Interviewer: The target is an antibiotic biosynthesis monooxygenase from Chlorobiales, possibly a single domain of it: MIIRLVKMSFQPQESTRFLSLYKQVHPKILSFPGCVSVELLHEVHDEHAYTTYSLWQNNDALEAYRQSDFFKATWTEVRKMLRSKTLAISYRKVEI

The starting binder is an antibody Fv: VH: EVQLVESGAEVKKPGASVKVSCKASGYASDVNFMHWVRQAPGQRLEWMGWIVFKSGNIKYSQKFQDRVTITRDTSASTAYMELSSLRSEDTAIYYCARQEYDITFSSGGVTYKISFYWGQGTLVTVSS VL: QSALTQPASVSGSPGQSITISCTGTSSDVGELDSISWFQQHPGKAPKLMLYDVSKRASGVSSRFSGSKSGNTASLTISGLQAEDEADYYCSSTLELARLVFGGGTKLTVL

Folding the sequences together gives this model.
Amino acid sequence: MIIRLVKMSFQPQESTRFLSLYKQVHPKILSFPGCVSVELLHEVHDEHAYTTYSLWQNNDALEAYRQSDFFKATWTEVRKMLRSKTLAISYRKVEI
Amino acid sequence: EVQLVESGAEVKKPGASVKVSCKASGYASDVNFMHWVRQAPGQRLEWMGWIVFKSGNIKYSQKFQDRVTITRDTSASTAYMELSSLRSEDTAIYYCARQEYDITFSSGGVTYKISFYWGQGTLVTVSS
Amino acid sequence: QSALTQPASVSGSPGQSITISCTGTSSDVGELDSISWFQQHPGKAPKLMLYDVSKRASGVSSRFSGSKSGNTASLTISGLQAEDEADYYCSSTLELARLVFGGGTKLTVL
Repeated sequence: MIIRLVKMSFQPQESTRFLSLYKQVHPKILSFPGCVSVELLHEVHDEHAYTTYSLWQNNDALEAYRQSDFFKATWTEVRKMLRSKTLAISYRKVEI
Repeated sequence: EVQLVESGAEVKKPGASVKVSCKASGYASDVNFMHWVRQAPGQRLEWMGWIVFKSGNIKYSQKFQDRVTITRDTSASTAYMELSSLRSEDTAIYYCARQEYDITFSSGGVTYKISFYWGQGTLVTVSS
Repeated sequence: QSALTQPASVSGSPGQSITISCTGTSSDVGELDSISWFQQHPGKAPKLMLYDVSKRASGVSSRFSGSKSGNTASLTISGLQAEDEADYYCSSTLELARLVFGGGTKLTVL
């Protein structure tokens, strides 16, 4: 199981546009082979910062999604809305 | 056009389980969700859960999550809903419903259209 | 609670306009803009009429329109016809992509 976090900081005028885009693309992300879940998190102390929290069966599934034309087209639009560089990190859960 | 055919009506006793099948046929979008929705006589629609046929991703209603199991057989184009520990209150028509997204990429972003196709419904009667 | 509240019944005469409301918390209606409306005739499966508040499903008459204000979504049927007599359900996508239906509204055409 791979946990993927992508923190995005938006220009103030673009946050609503991003939320609209996310609602449109969310069903497609859920339909990718190996996608387990996708959630959008709003940062408590930054009105214009959001993080996608996604779970993938394995790294190959995540990478296939990231290399897709769908992801590339979506990311091209999202990049225009950002005010700063994104932080994207993948994790495995530590079983303790 | 997607067509959904559900399994036939069933009569069950309290404490038993029921498994309803929903076979899909016809051309379908890549992005689709198979929902299960029930309706007791004279009552509202109740959503039970969905499965994404392609990925196998599942979401259950909080009300039913302890008693419902949704599965699919991709080779048979069939989804299944199994409800366990049946009670008289589970007497209802059980629908499968396929929600499809037609997604179009353009220079202005992503646009989509939603379609919904319903099975004929499966009557499950639970009586002592 | 994540309930969507609809009036139990509404009525109108042929040719009139009627509106059916669907009210929830901000997390149910105002947050997601994902409100859909279904029509169900007696003994039949439901039919999708509107999605995303105001978008008409394929083949649905322009007499059916939708809007949202605050935590209330509205389905409006103009030029009411006898065939519009049915039950109408709103639905929304909740947190974690779960779906919820409103209690339904019986529309009677007098």

Where do they meet?

Designer: Around the target helix carrying Q24, P27, K28, L30 and S31, the following loop and strand through E39, and another helix at F70 and A73. H: and L: mark the antibody's heavy and light chains, each numbered sequentially; unprefixed residues are the target's. Every structure and binding effect here is computed, not measured.

Interviewer: I only have budget for candidates that improve binding. Does L:L96→Y qualify?

Designer: It doesn't; predicted binding goes down from the starting design, our reference. The leucine in CDR-L3 rests against E39. With tyrosine, no reliable pose emerges, so its ring may fit poorly beside that strand.

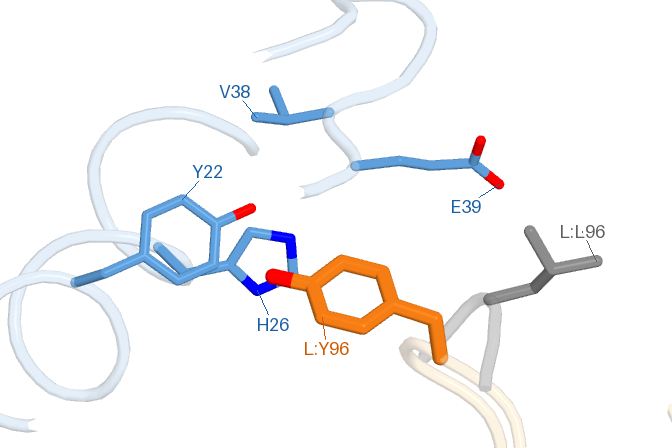
L:L96→Y overlaid on the reference pose near Y22, H26, V38 and E39, with the old side chain gray, the new one orange and target residues blue. Dashes in these pictures mark polar contacts in a single prediction; the discussion ignores those that don't recur across predictions.

Interviewer: Does H:Y112→F bind more tightly or more loosely?

Designer: Much more loosely, by prediction. This CDR-H3 tyrosine lies against Q24, and phenylalanine leaves the placement uncertain. Only the hydroxyl is removed, so it presumably matters, though no hydrogen bond to the target explains why.

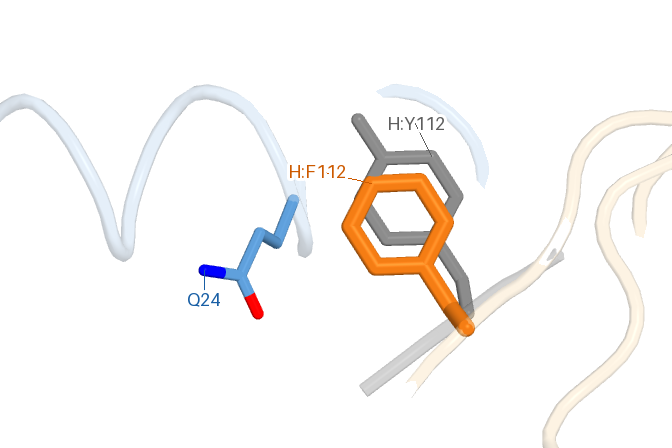
H:Y112→F overlaid on the reference pose beside Q24.

Interviewer: If H:T111→S were the only difference, would binding remain the same?

Designer: Yes, predicted binding stays about level, and the reference stands. Either residue at this CDR-H3 position only grazes Q24, so threonine's extra methyl seems to contribute little.

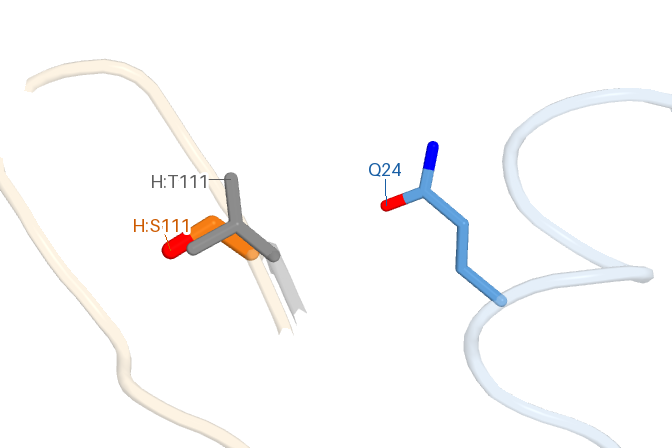
H:T111→S beside Q24.

Interviewer: Is H:F33→L predicted to strengthen or weaken binding?

Designer: To weaken it sharply. The CDR-H1 phenylalanine covers P27 and L30, a nonpolar patch well suited to an aromatic face. Leucine gives no dependable pose, suggesting that hydrophobicity alone is insufficient.

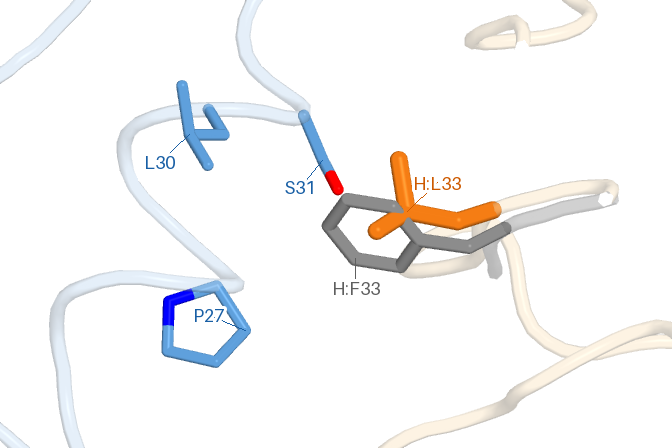
H:F33→L overlaid on the reference pose near P27, L30 and S31.

Interviewer: Does H:V52→I cost us anything?

Designer: No predicted cost, but no gain, so valine stays. Both residues sit against S31 from CDR-H2. Nearby, H:S55 loses its hydrogen bond to the L30 backbone, and H:N57 switches from the backbone of V36 to that of C35.

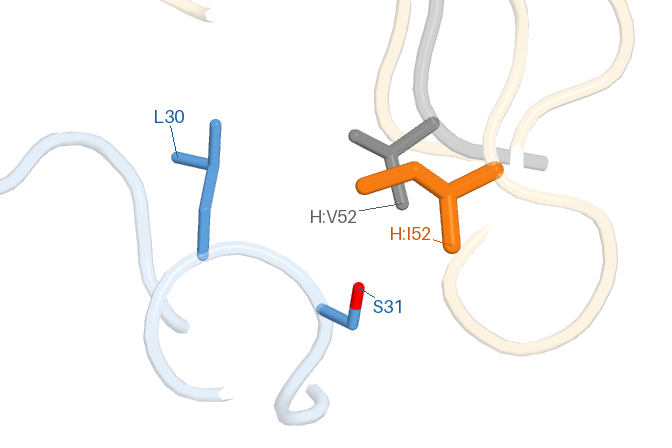
H:V52→I near L30 and S31.

Interviewer: Any binding benefit from H:Y101→V?

Designer: None; it's a predicted liability. The CDR-H3 tyrosine leans on P27, and with valine the model cannot settle on a pose. Aromatic rings stack well on proline, and valine probably lacks the reach.

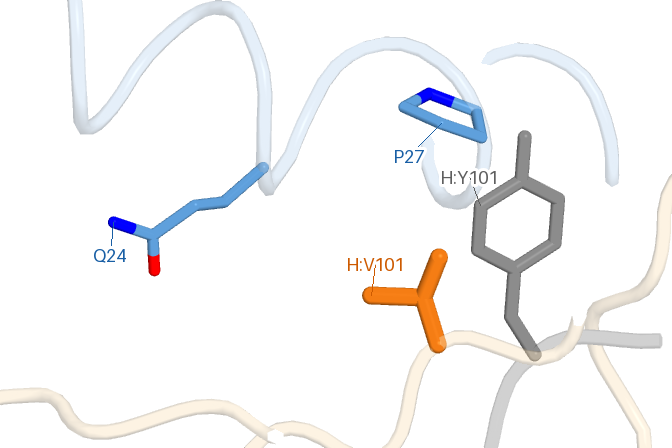
H:Y101→V near Q24 and P27.

Interviewer: Does L:L32→I earn a place in my budget?

Designer: It doesn't; computed binding falls. The CDR-L1 leucine only brushes K23, yet its isomer leaves the pose in doubt. So faint a contact doesn't explain the loss.

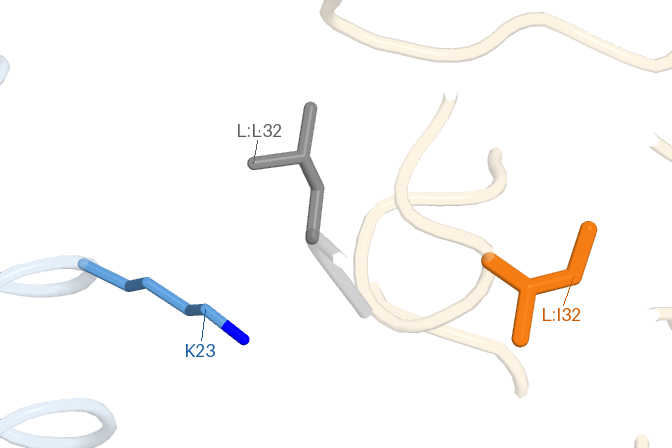
L:L32→I overlaid on the reference pose beside K23.

Interviewer: Is H:D30→N tighter or looser than the reference?

Designer: Far looser in the prediction. The CDR-H1 aspartate is just within reach of K28 and S31, while asparagine yields no trustworthy pose. The negative charge may help near the lysine, although no salt bridge appears.

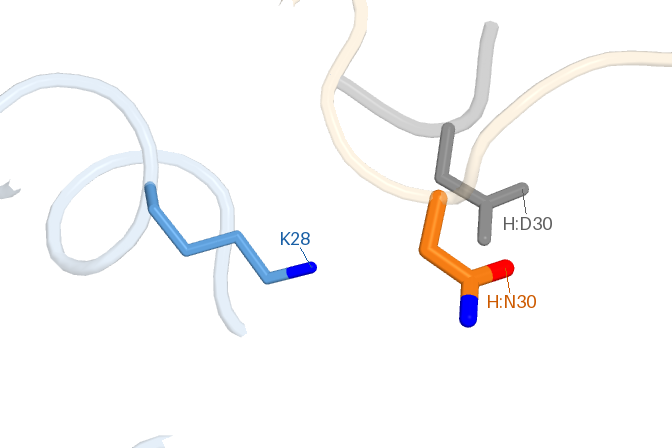
H:D30→N beside K28.

Interviewer: With H:Q99→V alone, would binding stay the same?

Designer: No, it is predicted to increase greatly, and this candidate becomes the reference. Neither residue at this CDR-H3 position keeps contact with the target, but CDR-H2 shifts its contacts. H:S55 moves its hydrogen bond from the L30 backbone to that of S31 and settles against P33. H:N57 trades the V36 backbone for that of L30. Valine may act indirectly, by changing how the loops sit.

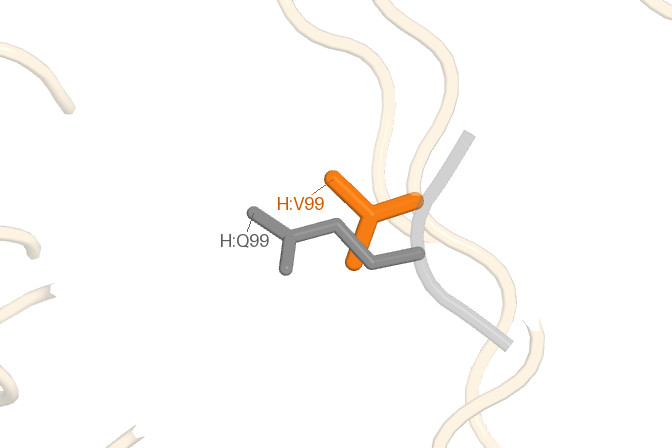
H:Q99→V, with no target residue close enough to be drawn.

Interviewer: Should H:F33→I strengthen or weaken binding?

Designer: It is predicted to weaken it greatly. Isoleucine loses the ring's hold on P27 and L30. H:S55 slips back to the L30 backbone and off P33, and H:N57 loses a hydrogen bond to the F32 backbone. Together with the leucine result, this suggests the patch needs a broad ring.

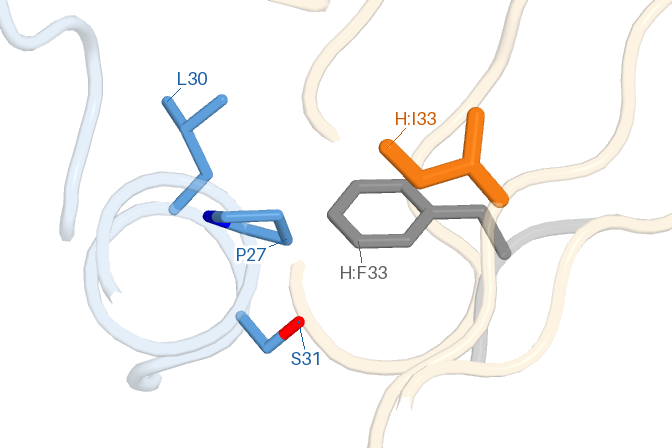
H:F33→I near P27, L30 and S31.

Interviewer: Is there a cost to H:Y101→W?

Designer: Yes, some predicted binding is lost. Tryptophan still meets P27, so the contacts don't account for it. Since valine also loses, I infer that tyrosine's particular size and shape fit best.

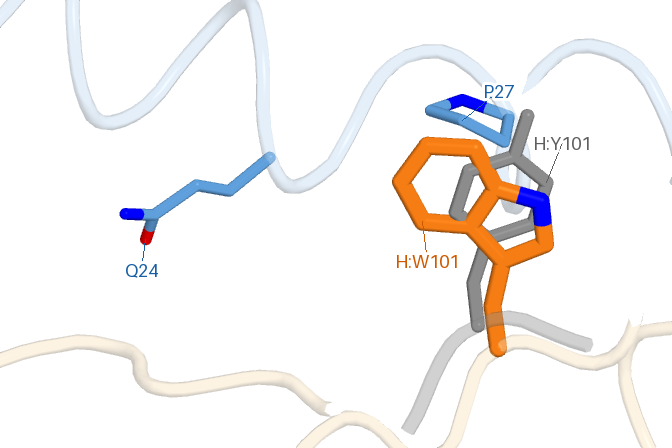
H:Y101→W near Q24 and P27.

Interviewer: Any benefit from H:N57→G?

Designer: None; it's a major predicted liability. This CDR-H2 asparagine hydrogen-bonds to the backbone of L30, F32 and C35, where the target helix runs into the loop. Glycine has no side chain to do that, and H:S55 also leaves P33. The amide appears to secure this edge.

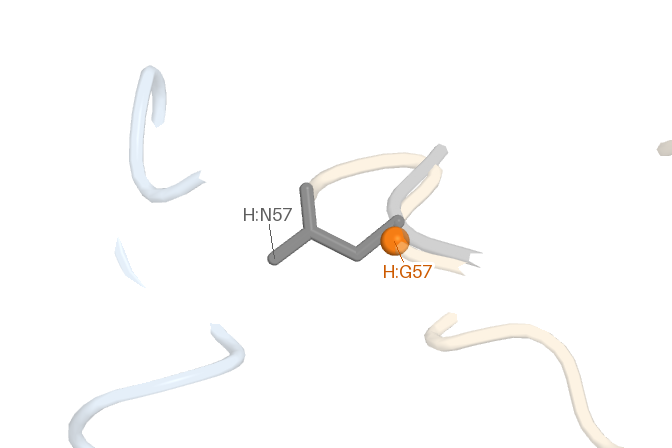
H:N57→G, with the old binder overlaid on the new pose and no target residue close enough to be drawn.

Interviewer: On the same budget, does L:L96→N qualify?

Designer: It qualifies; predicted binding goes up, making this the reference, with H:V99 retained. Leucine by now rests on S37. Asparagine keeps that contact, reaches L30, and hydrogen-bonds to E39 and the V38 backbone. A compact amide plausibly suits the strand's exposed polar groups. Elsewhere, H:N57 adds a bond to the G34 backbone and L:E95 packs against E39. L:D33 swaps its backbone hydrogen bond to K23 for a salt bridge, replacing the one from L:D52.

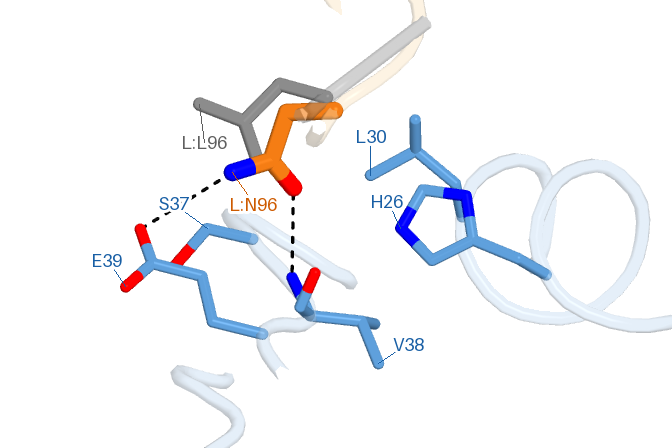
L:L96→N near H26, L30, S37, V38 and E39.

Interviewer: Does L:A97→F tighten or loosen binding?

Designer: It loosens it, by prediction. The CDR-L3 alanine scarcely meets H26 and L30, whereas phenylalanine presses against both and P27. However, L:E95 comes away from E39, and the K23 salt bridge reverts from L:D33 to L:D52. The bulk may displace the light chain enough to outweigh the added packing.

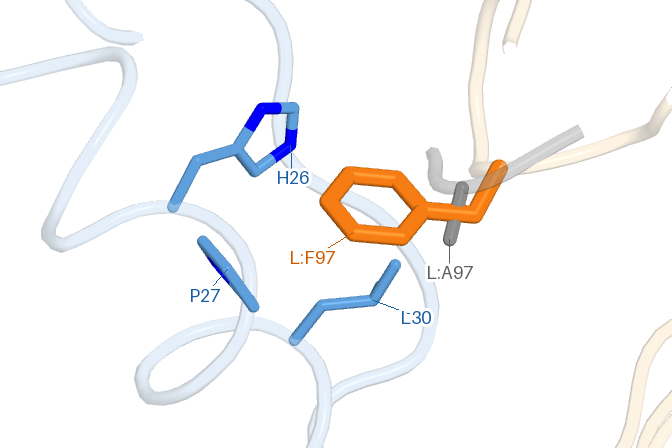
L:A97→F near H26, P27 and L30.

Interviewer: If only L:N96→Y changed, would binding hold?

Designer: No, it is expected to decrease. Tyrosine touches S37 and E39 and still hydrogen-bonds to E39, but gives up L30 and the V38 backbone bond. H:N57 also loses G34, and L:E95 its packing on E39. Tyrosine now trails both leucine and asparagine here, probably because it is too large to nestle against the strand.

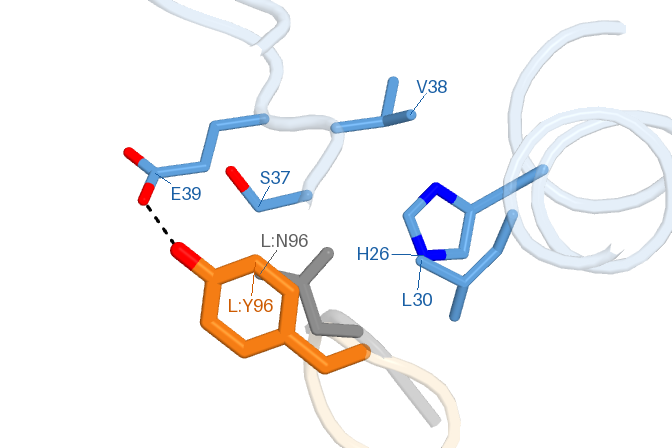
L:N96→Y near H26, L30, S37, V38 and E39.

Interviewer: Which design comes out best overall?

Designer: The one carrying H:Q99→V + L:L96→N, predicted to bind far better than the start, with a confidently modelled interface: VH: EVQLVESGAEVKKPGASVKVSCKASGYASDVNFMHWVRQAPGQRLEWMGWIVFKSGNIKYSQKFQDRVTITRDTSASTAYMELSSLRSEDTAIYYCARVEYDITFSSGGVTYKISFYWGQGTLVTVSS VL: QSALTQPASVSGSPGQSITISCTGTSSDVGELDSISWFQQHPGKAPKLMLYDVSKRASGVSSRFSGSKSGNTASLTISGLQAEDEADYYCSSTLENARLVFGGGTKLTVL

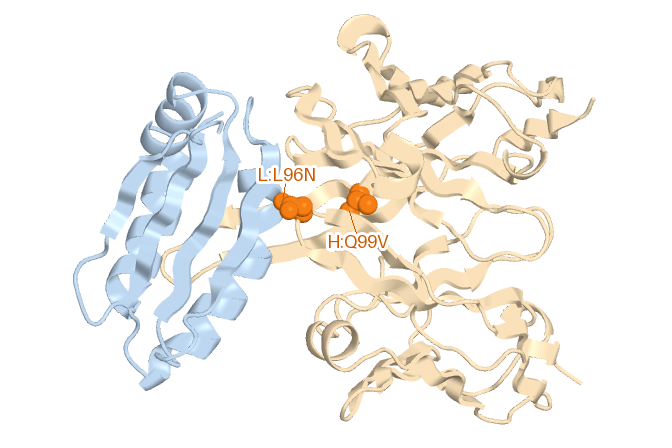
The whole final complex, with the target pale blue, the binder pale orange and the side chains that differ from the start as orange spheres.

Interviewer: What does this target want from a binder?

Designer: The predictions favor aromatics along the helix: phenylalanine at H:33 over P27 and L30, tyrosine at H:101 on P27, and tyrosine at H:112 by Q24. H:F105 covers the other helix around F70, though no substitution probes it.

Along the loop and strand, they favor small polar side chains that reach the target's backbone, especially asparagine at H:57 and L:96, alongside H:S55. They also prefer valine over glutamine at H:99, away from direct contact, and keeping H:D30 and L:L32 at the rim. H:T111 and H:V52 tolerate the conservative swaps tried.

They argue against aliphatic replacements at H:33 or H:101, tryptophan at H:101, removing the H:Y112 hydroxyl or the H:N57 amide, and bulky rings at L:96 or L:97, even where a ring adds contact.